Shaping a minibinder for an Hpt domain protein

Our target was an Hpt domain-containing protein from Jhaorihella thermophila, possibly just one domain of it. The site was a largely nonpolar patch formed by helices and their connecting loops, with charged residues around its rim.

The target sequence was: MDMNLGSDFAEKLRAMSADFAATLSDRRDHAEALMGRIGDGRDMEDAVREIGMLAHKLRGTAPTFGFADLGACATELEFSVQQVLDPEAAVDESVERFVRAYRALIREIERIDASRGGGA

The starting minibinder, 94 residues long, was: MELEEKKRRRRLIKKMLVLLFVPAVKKHGDEIDEDLVSIIRFNEEELAEMAEELRRAMKDNPEVRERVIERFRELRKELKELNEELEEEEEEEE

Here is the predicted structure of the unmutated complex.
């Protein structure tokens, strides 16, 4: 095995992970704007669905870049969106799960930002 | 709207009514989760209580408050109409 190739890969992955982490503030702002639409009663079902799409993208990418906890939060949020939009799912359980999953995702993004030297 | 679609819409409306407490959830702490759980199990009387709690939570945001109250009334009206239609269809089937 060529040790130079392994070092090159690790360096490239670290740079990609930093680039990915740099996108998280904008993703948090996007999620908060969507939650704002829900909170003021505008296009509520569409906003929930858009939160699910945001979570889906994070679930697919965050673990690859070394953010496994963020990926787990995103997985839970995506599932909770499916439950909220599923008319067969219980009202109380599905809504509670969604709110907790959303807050967990936001907290994890904020934790990552803080660990990067106090982003904004 | 067919009977099954009305039942499906009713459940979604109930979820949307509860989600109107999202601004209160942005307040920190597990207390919000306990209040949310107790409110989720609601009927018409509980919906009126939720509306009052929502009004209190929104007092510092008058523009959002008016939109939220309007949306709450719209959803509650649709819920009431669906409940009446579903009760009538159950009576006809008996």
């Amino acid at each position: 095995m060529d040790m130079n190739l392994g070092s090159d890969f690790a360096e490239k992955l670290r740079a990609m992970s930093a680039d990915f982490a740099a996108t998280l503030s904008d993703r948090r702002d996007h999620a908060e704007a969507l939650m704002g639409r829900i909170g003021d009663g505008r296009d509520m079902e569409d906003a929930v669905r858009e939160i699910g799409m945001l979570a889906h993208k994070l679930r697919g990418t965050a673990p690859t870049f070394g953010f496994a906890d963020l990926g787990a939060c995103a997985t839970e949020l995506e599932f909770s969106v499916q439950q909220v939009l599923d008319p067969e799912a219980a009202v109380d359980e599905s809504v509670e799960r969604f709110v907790r999953a959303y807050r967990a995702l936001i907290r994890e993004i904020e934790r990552i930002d803080a660990s990067r030297g106090g982003g904004a | 709207m067919e009977l099954e679609e009305k039942k499906r819409r009713r459940r979604l409306i109930k979820k949307m009514l509860v989600l109107l407490f999202v601004p209160a959830v942005k307040k920190h702490g597990d207390e919000i989760d306990e209040d949310l759980v107790s409110i989720i199990r609601f009927n018409e009387e509980e919906l009126a209580e939720m509306a009052e709690e929502l009004r209190r939570a929104m007092k510092d945001n008058p523009e959002v408050r008016e939109r939220v109250i309007e949306r709450f009334r719209e959803l509650r009206k649709e819920l009431k109409e669906l409940n009446e239609e579903l009760e009538e269809e159950e009576e006809e089937e008996e």

Every structure and binding effect here was inferred by computation, and none was observed in an experiment.

At the outset, the binder's first helix lay across target Pro87, Val91, Val95 and Phe98, while its second and fourth helices reached the edges of the site. Each mutant was made from the best binder so far, the current lead. Mutations were always in the binder, and I will label the target's residues as we go.

Upon Lys14→Pro/Met16→Ile/Leu20→Glu/Arg71→Gly, the complex was predicted to form far less readily. Lys14 had touched target Val91, Met16 and Leu20 target Met44, and Arg71 target Gly41. No reliable pose remained, plausibly because proline disrupted the helix or glutamate put a charge against nonpolar surface.

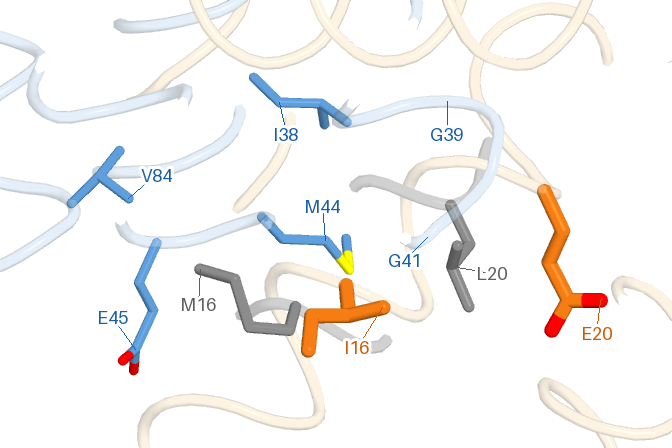
Leu20→Glu and Met16→Ile are overlaid on the earlier pose near target Gly39, Met44 and Glu45, with old side chains gray, new ones orange and target residues blue. Each close-up shows one of several predicted models, with close polar atoms joined by dashes; a bond that most other predictions lack is treated as absent in the text.

Computationally, the binder carrying Leu19→Phe/Leu36→Ala/Phe42→Leu/Val68→Ile bound very unfavorably compared with the current lead. Leu19 had rested on target Phe98, Leu36 on target Val99 and Val68 on target Asp40, while Phe42 had no steady partner. A ring at position 19 may have crowded the interface, but the model was too uncertain to tell.

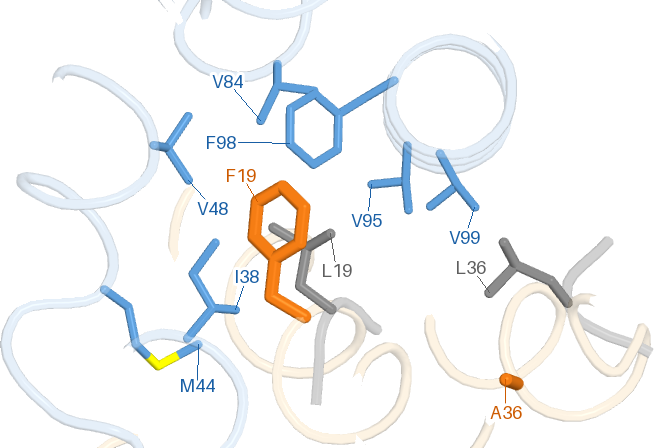
Leu19→Phe and Leu36→Ala are shown with target Val95, Phe98 and Val99.

The Arg8→Met/Lys27→His/Leu36→Asp/Ile40→Met mutant was expected to show much weaker binding. It could not be placed with confidence. Arg8 had met target Pro87, and Leu36 and Ile40 had covered target Val91, Val95 and Val99, a greasy strip that aspartate probably suited poorly.

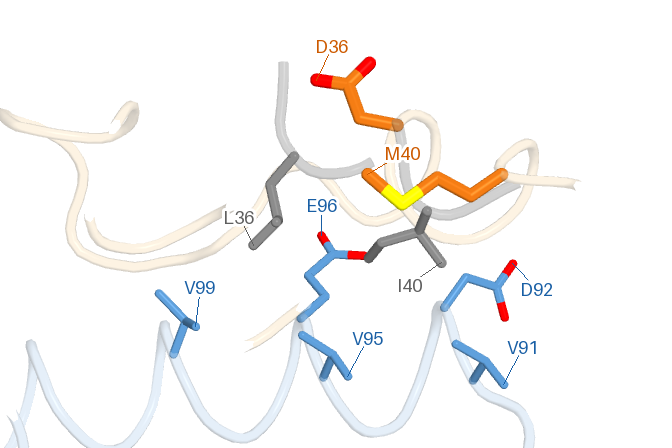
Ile40→Met and Leu36→Asp are overlaid on the earlier pose near target Val91, Val95 and Val99.

With Lys14→Trp/Val22→Met/Arg71→His/Leu75→Val, the modelled complex formed far less readily. The first three positions had touched target Val91, Met35 and Gly41, respectively. Larger side chains at 14 and 22 may not have fitted, though no dependable structure emerged to show it.

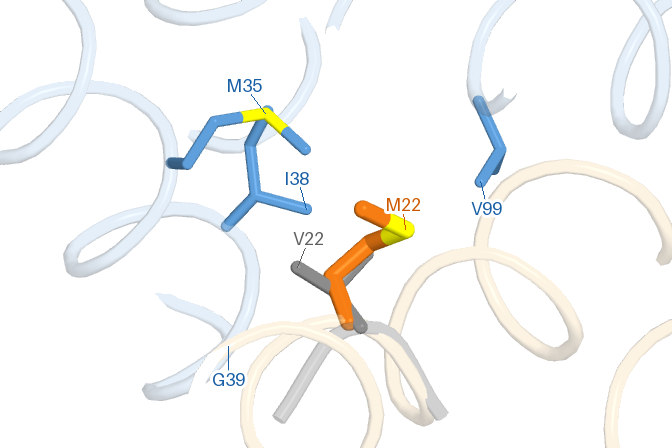
Val22→Met is shown with target Met35, Ile38 and Val99.

Carrying Arg41→Ala alone, the binder was computed to bind much less favorably. Arg41 had formed a salt bridge with target Asp92, which alanine could not supply. The pose became uncertain, suggesting that this charge pair helped hold the starting design in place.

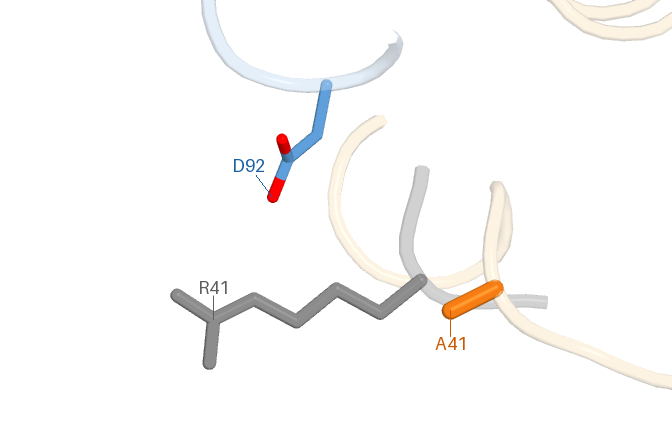
Arg41→Ala is shown with target Asp92.

The Asp35→Glu mutant was predicted to bind far more weakly. Asp35 had no steady target contact and the charge was unchanged, so the contacts did not explain this result.

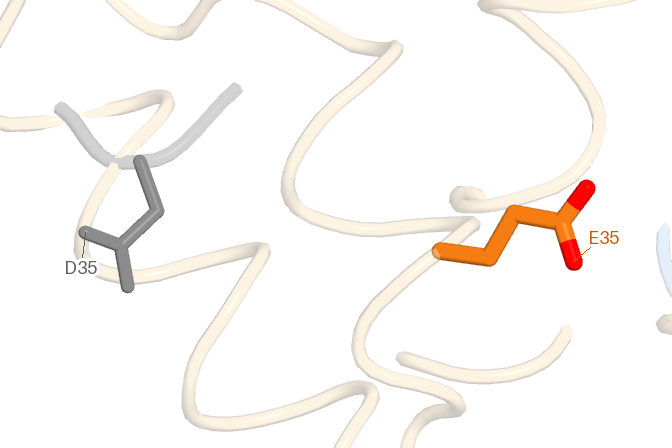
Asp35→Glu is overlaid on the earlier pose, with no target residue close enough to draw.

Upon Lys15→Leu/Ile32→Trp/Ile40→Val/Arg67→Lys, the complex was expected to form much less readily. Lys15 had hydrogen bonded to the backbone of target Gln83, Val84, Asp86 and Ala89, and Arg67 had paired with target Asp40. Leucine's side chain could donate no hydrogen bonds, a likely reason why no convincing pose survived, although four residues changed together.

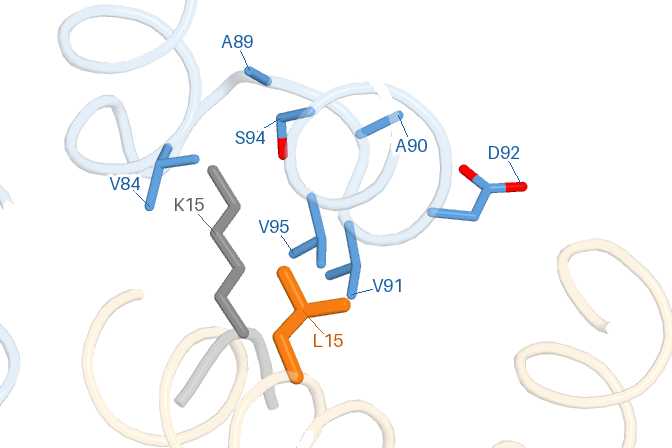
Lys15→Leu is overlaid on the earlier pose near target Val84, Ala89 and Ser94.

Computationally, Arg11→His/Lys15→Arg/Leu19→Gly/Lys27→Arg left the binder at a large disadvantage to the current lead. Arg11 and Lys15 had gripped the backbone around target Pro87, and Leu19 had met target Phe98. Reshaping those donors or removing the leucine could each account for the lack of a settled pose.

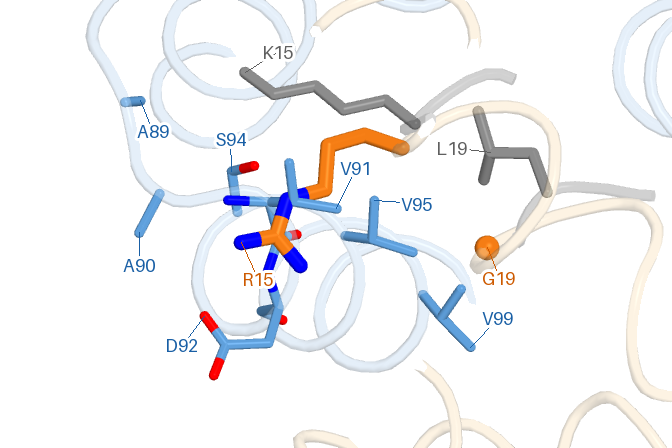
Lys15→Arg and Leu19→Gly are overlaid on the earlier pose near target Ala89, Val91 and Val95.

The Leu20→Val mutant was expected to show far weaker binding. Leu20 had leaned on target Met44, and with valine no trustworthy complex appeared. Being shorter and branched near the backbone, valine perhaps suited both the contact and the helix less well.

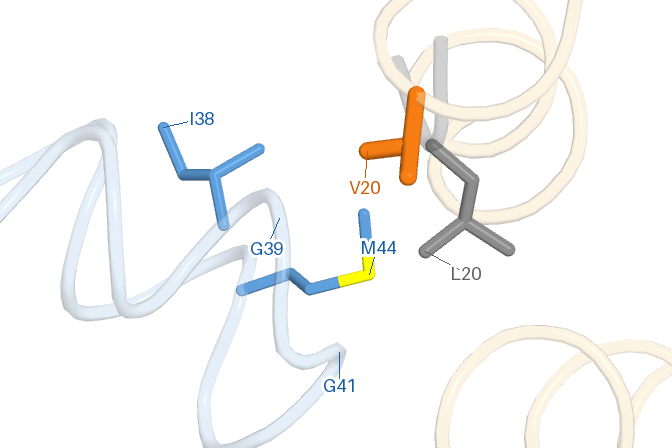
Leu20→Val is shown with target Gly39 and Met44.

Upon Arg8→Gln/Pro23→Phe/Glu66→Ser/Arg71→Val, the complex was predicted to form more readily. Where Pro23 had touched only target Gly39, phenylalanine reached target Met35, Ile38, Phe98 and Tyr102, a nonpolar cluster well suited to an aromatic ring. Gln8 kept the contact with target Pro87 and added a hydrogen bond to target Glu88. Ser66 made no steady contact, and Val71 only grazed target Gly41.

Nearby, binder Leu20 and Ala24 settled against target Gly39, and binder Val22 moved from target Met35 to target Val99, though binder Lys15 lost a hydrogen bond to target Ser94. The ring was an appealing explanation for the gain, but it was never tested alone. This mutant became the current lead.

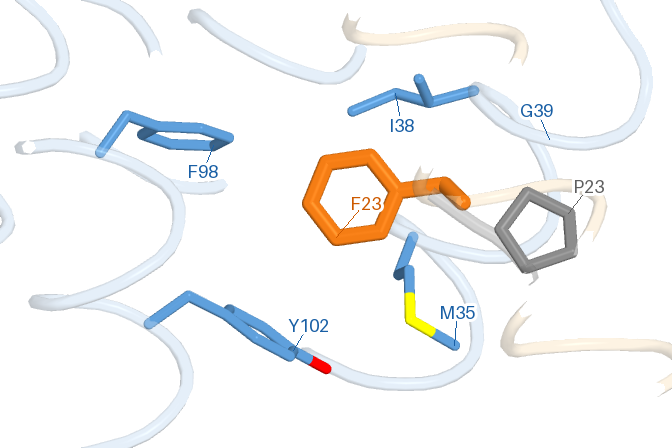
Pro23→Phe is shown with target Met35, Ile38, Phe98 and Tyr102.

Computationally, the binder carrying Ser38→Arg bound comparably to the current lead. Serine had scarcely reached the target. Arginine made a salt bridge with target Glu96 but also approached target Arg100, so attraction and repulsion may have cancelled. The mutation was not kept.

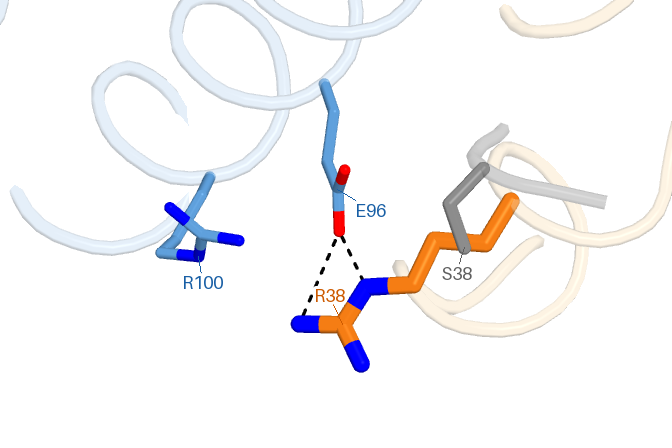
Ser38→Arg is shown with target Glu96 and Arg100.

The Met16→Lys mutant was expected to show stronger binding. Methionine had packed against target Met44, which lysine merely brushed, so the local contacts offered little explanation. Elsewhere, binder Leu12 gained packing with target Pro87 and binder Val37 with target Asp92, perhaps reflecting a small adjustment in fit. This became the current lead.

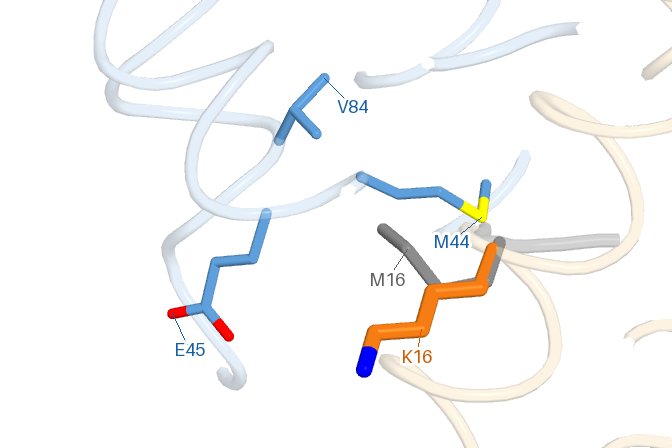
Met16→Lys is shown with target Met44, Glu45 and Val84.

With Gln8→Met/Leu12→Tyr/Leu20→Glu/Arg67→Gln, the modelled complex formed far less readily. Gln8 and Leu12 had touched target Pro87, Leu20 target Gly39, and Arg67 the backbone of target Asp40. No reliable pose was found, possibly because position 8 lost its hydrogen bond or position 20 gained a charge.

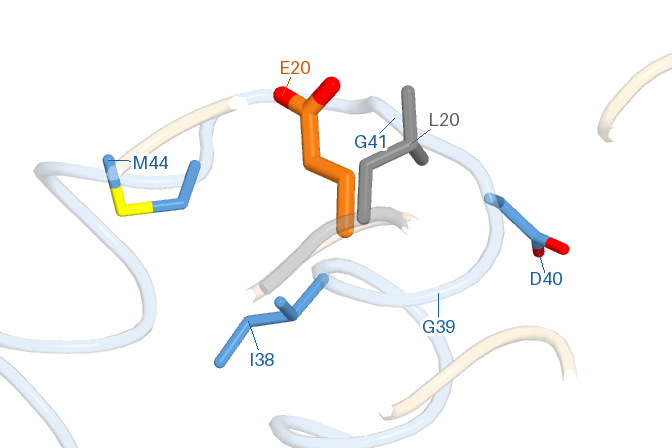
Leu20→Glu is shown with target Gly39, Asp40 and Met44.

Carrying just Leu19→Glu, the binder was computed to bind very unfavorably relative to the current lead. Leucine had nestled against target Val95 and Phe98. Burying a carboxylate there would mean stripping away its water with little in return, which probably explained the loss of a defined pose.

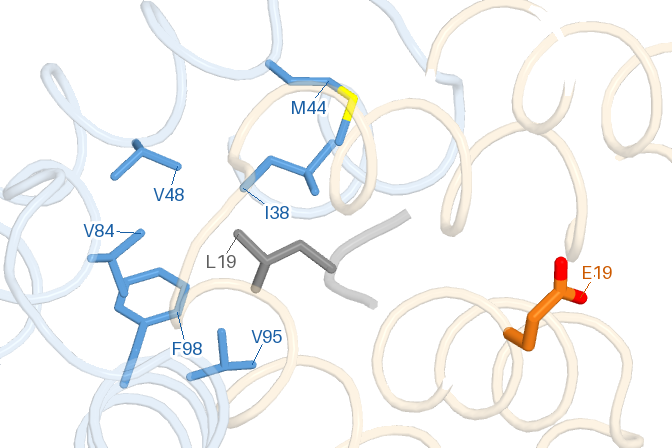
Leu19→Glu is overlaid on the earlier pose near target Val95 and Phe98.

The Gln8→Val mutant was predicted to bind much more weakly. Glutamine had lain against target Pro87 and hydrogen bonded to target Glu88. The binder's placement became doubtful with valine, suggesting that this edge called for a longer, polar side chain.

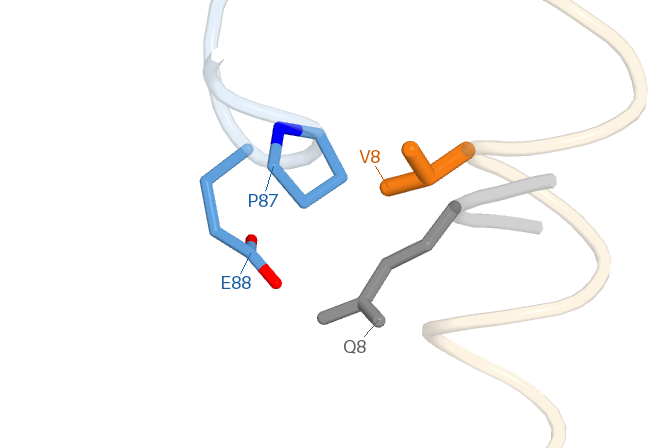
Gln8→Val is overlaid on the earlier pose near target Pro87 and Glu88.

Upon Ala24→Val, the complex was expected to form far less readily. Valine still touched target Gly39, as alanine had, but binder Phe42 lost its contact with target Val91. Extra bulk so near the target's backbone may have tilted the binder.

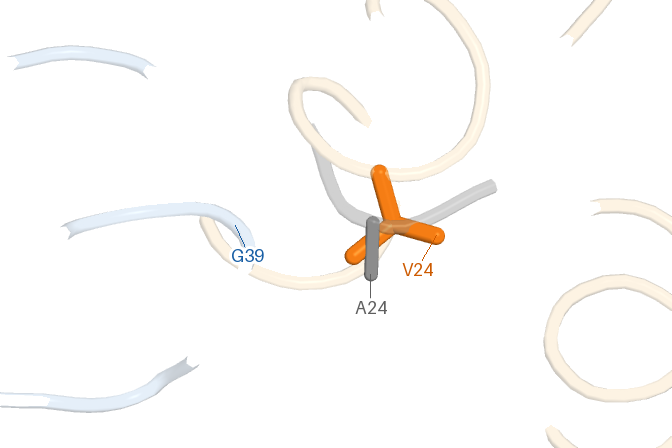
Ala24→Val is shown with target Gly39.

Computationally, the binder carrying Lys26→Gln/Leu36→Lys/Phe42→Tyr/Val64→Lys bound favorably compared with the current lead. Lys26 had lacked a steady partner, whereas glutamine hydrogen bonded to target Arg103, against which binder Glu34 now packed too. Lys64 kept valine's contact with target Asp40 and added a salt bridge. Tyr42 sat on target Val91 as phenylalanine had, and position 36 had no steady contact just before or after the change. Better polar pairing at the rim was the likely benefit, and all four mutations were carried forward.

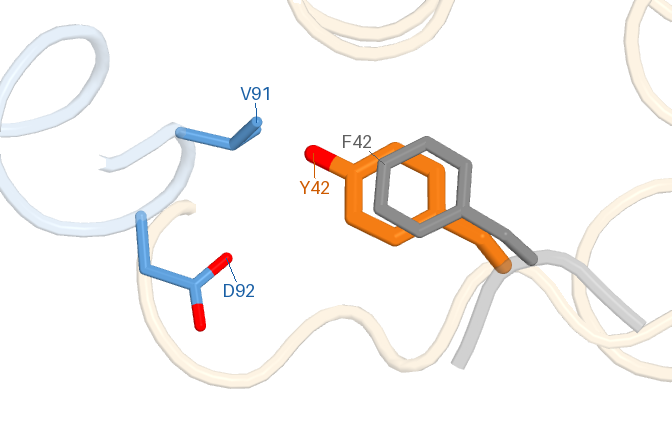
Phe42→Tyr is shown with target Val91 and Asp92.

The Glu4→Arg/Leu19→Gly/Phe23→Leu/Val71→Gly mutant was expected to show far weaker binding. It gave no credible pose. Arg4 might have relieved a repulsion with target Glu88, but any benefit was presumably outweighed by cutting back Leu19 and Phe23, which had covered target Phe98, Met35, Ile38, Val99 and Tyr102.

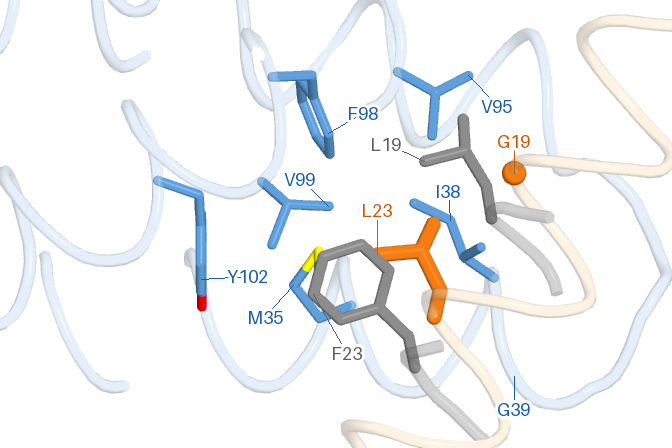
Phe23→Leu and Leu19→Gly are shown with target Met35, Ile38, Phe98 and Tyr102.

Upon Leu20→Ile/Ala24→Glu/Glu34→Asp/Arg67→Gln, the complex was predicted to form much less readily. The binder shifted, taking position 20 from target Gly39 and Met44 over toward target Val95 and Phe98. Position 34 lost its salt bridge with target Arg103, and position 67 its hold on target Asp40. Glutamate may have been too large for the close approach at position 24, though that effect was not isolated.

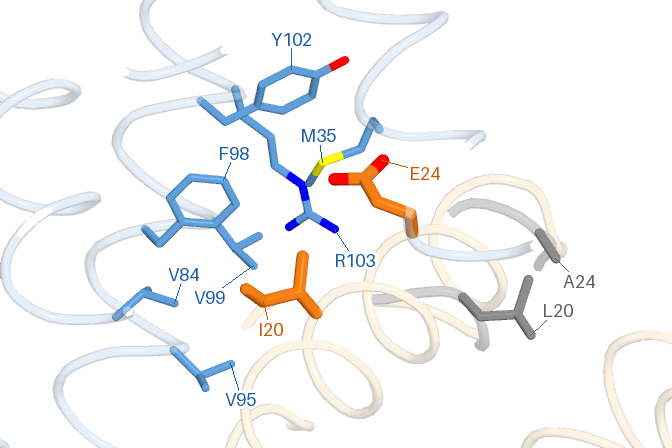
Leu20→Ile and Ala24→Glu are shown near target Met35, Phe98 and Tyr102, with the old binder overlaid on the new pose.

The best design overall therefore combined Arg8→Gln/Pro23→Phe/Glu66→Ser/Arg71→Val, then Met16→Lys, then Lys26→Gln/Leu36→Lys/Phe42→Tyr/Val64→Lys. It was predicted to bind far better than the starting design, with a confidently modelled interface.

Its sequence was: MELEEKKQRRRLIKKKLVLLFVFAVQKHGDEIDEDKVSIIRYNEEELAEMAEELRRAMKDNPEKRSRVIEVFRELRKELKELNEELEEEEEEEE

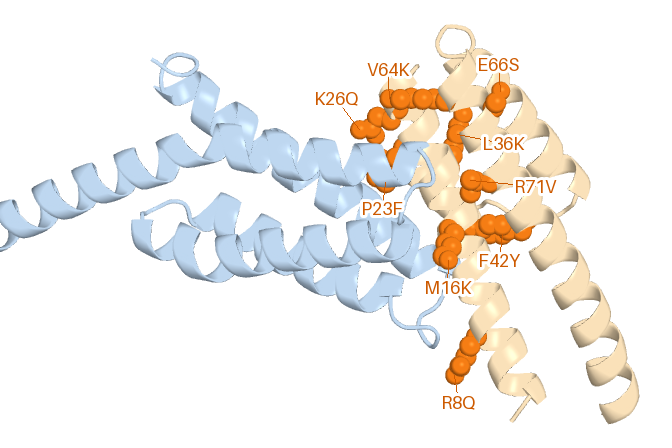
The whole final complex is shown with the target pale blue, the binder pale orange and side chains that differ from the start as orange spheres.

So what did this target want from a binder? The predictions favored a first helix with a nonpolar center: Leu19 on target Phe98, Leu20 on target Gly39 and Met44, an aromatic Phe23 among target Met35, Ile38 and Tyr102, and a small Ala24 against target Gly39. Toward the helix's start they favored long hydrogen bond donors, with binder Gln8, Arg11 and Lys15 holding the loop around target Pro87.

At the rim, the favored design paired binder Lys64 with target Asp40, and binder Gln26 and Glu34 with target Arg103, although these pairs, like binder Phe23, were never tested singly. Lysine was also preferred to methionine at binder position 16. The predictions argued against a negative charge at binder position 19, against valine at 8 or 20, and against added bulk at 24, where the two proteins seemed to leave little room.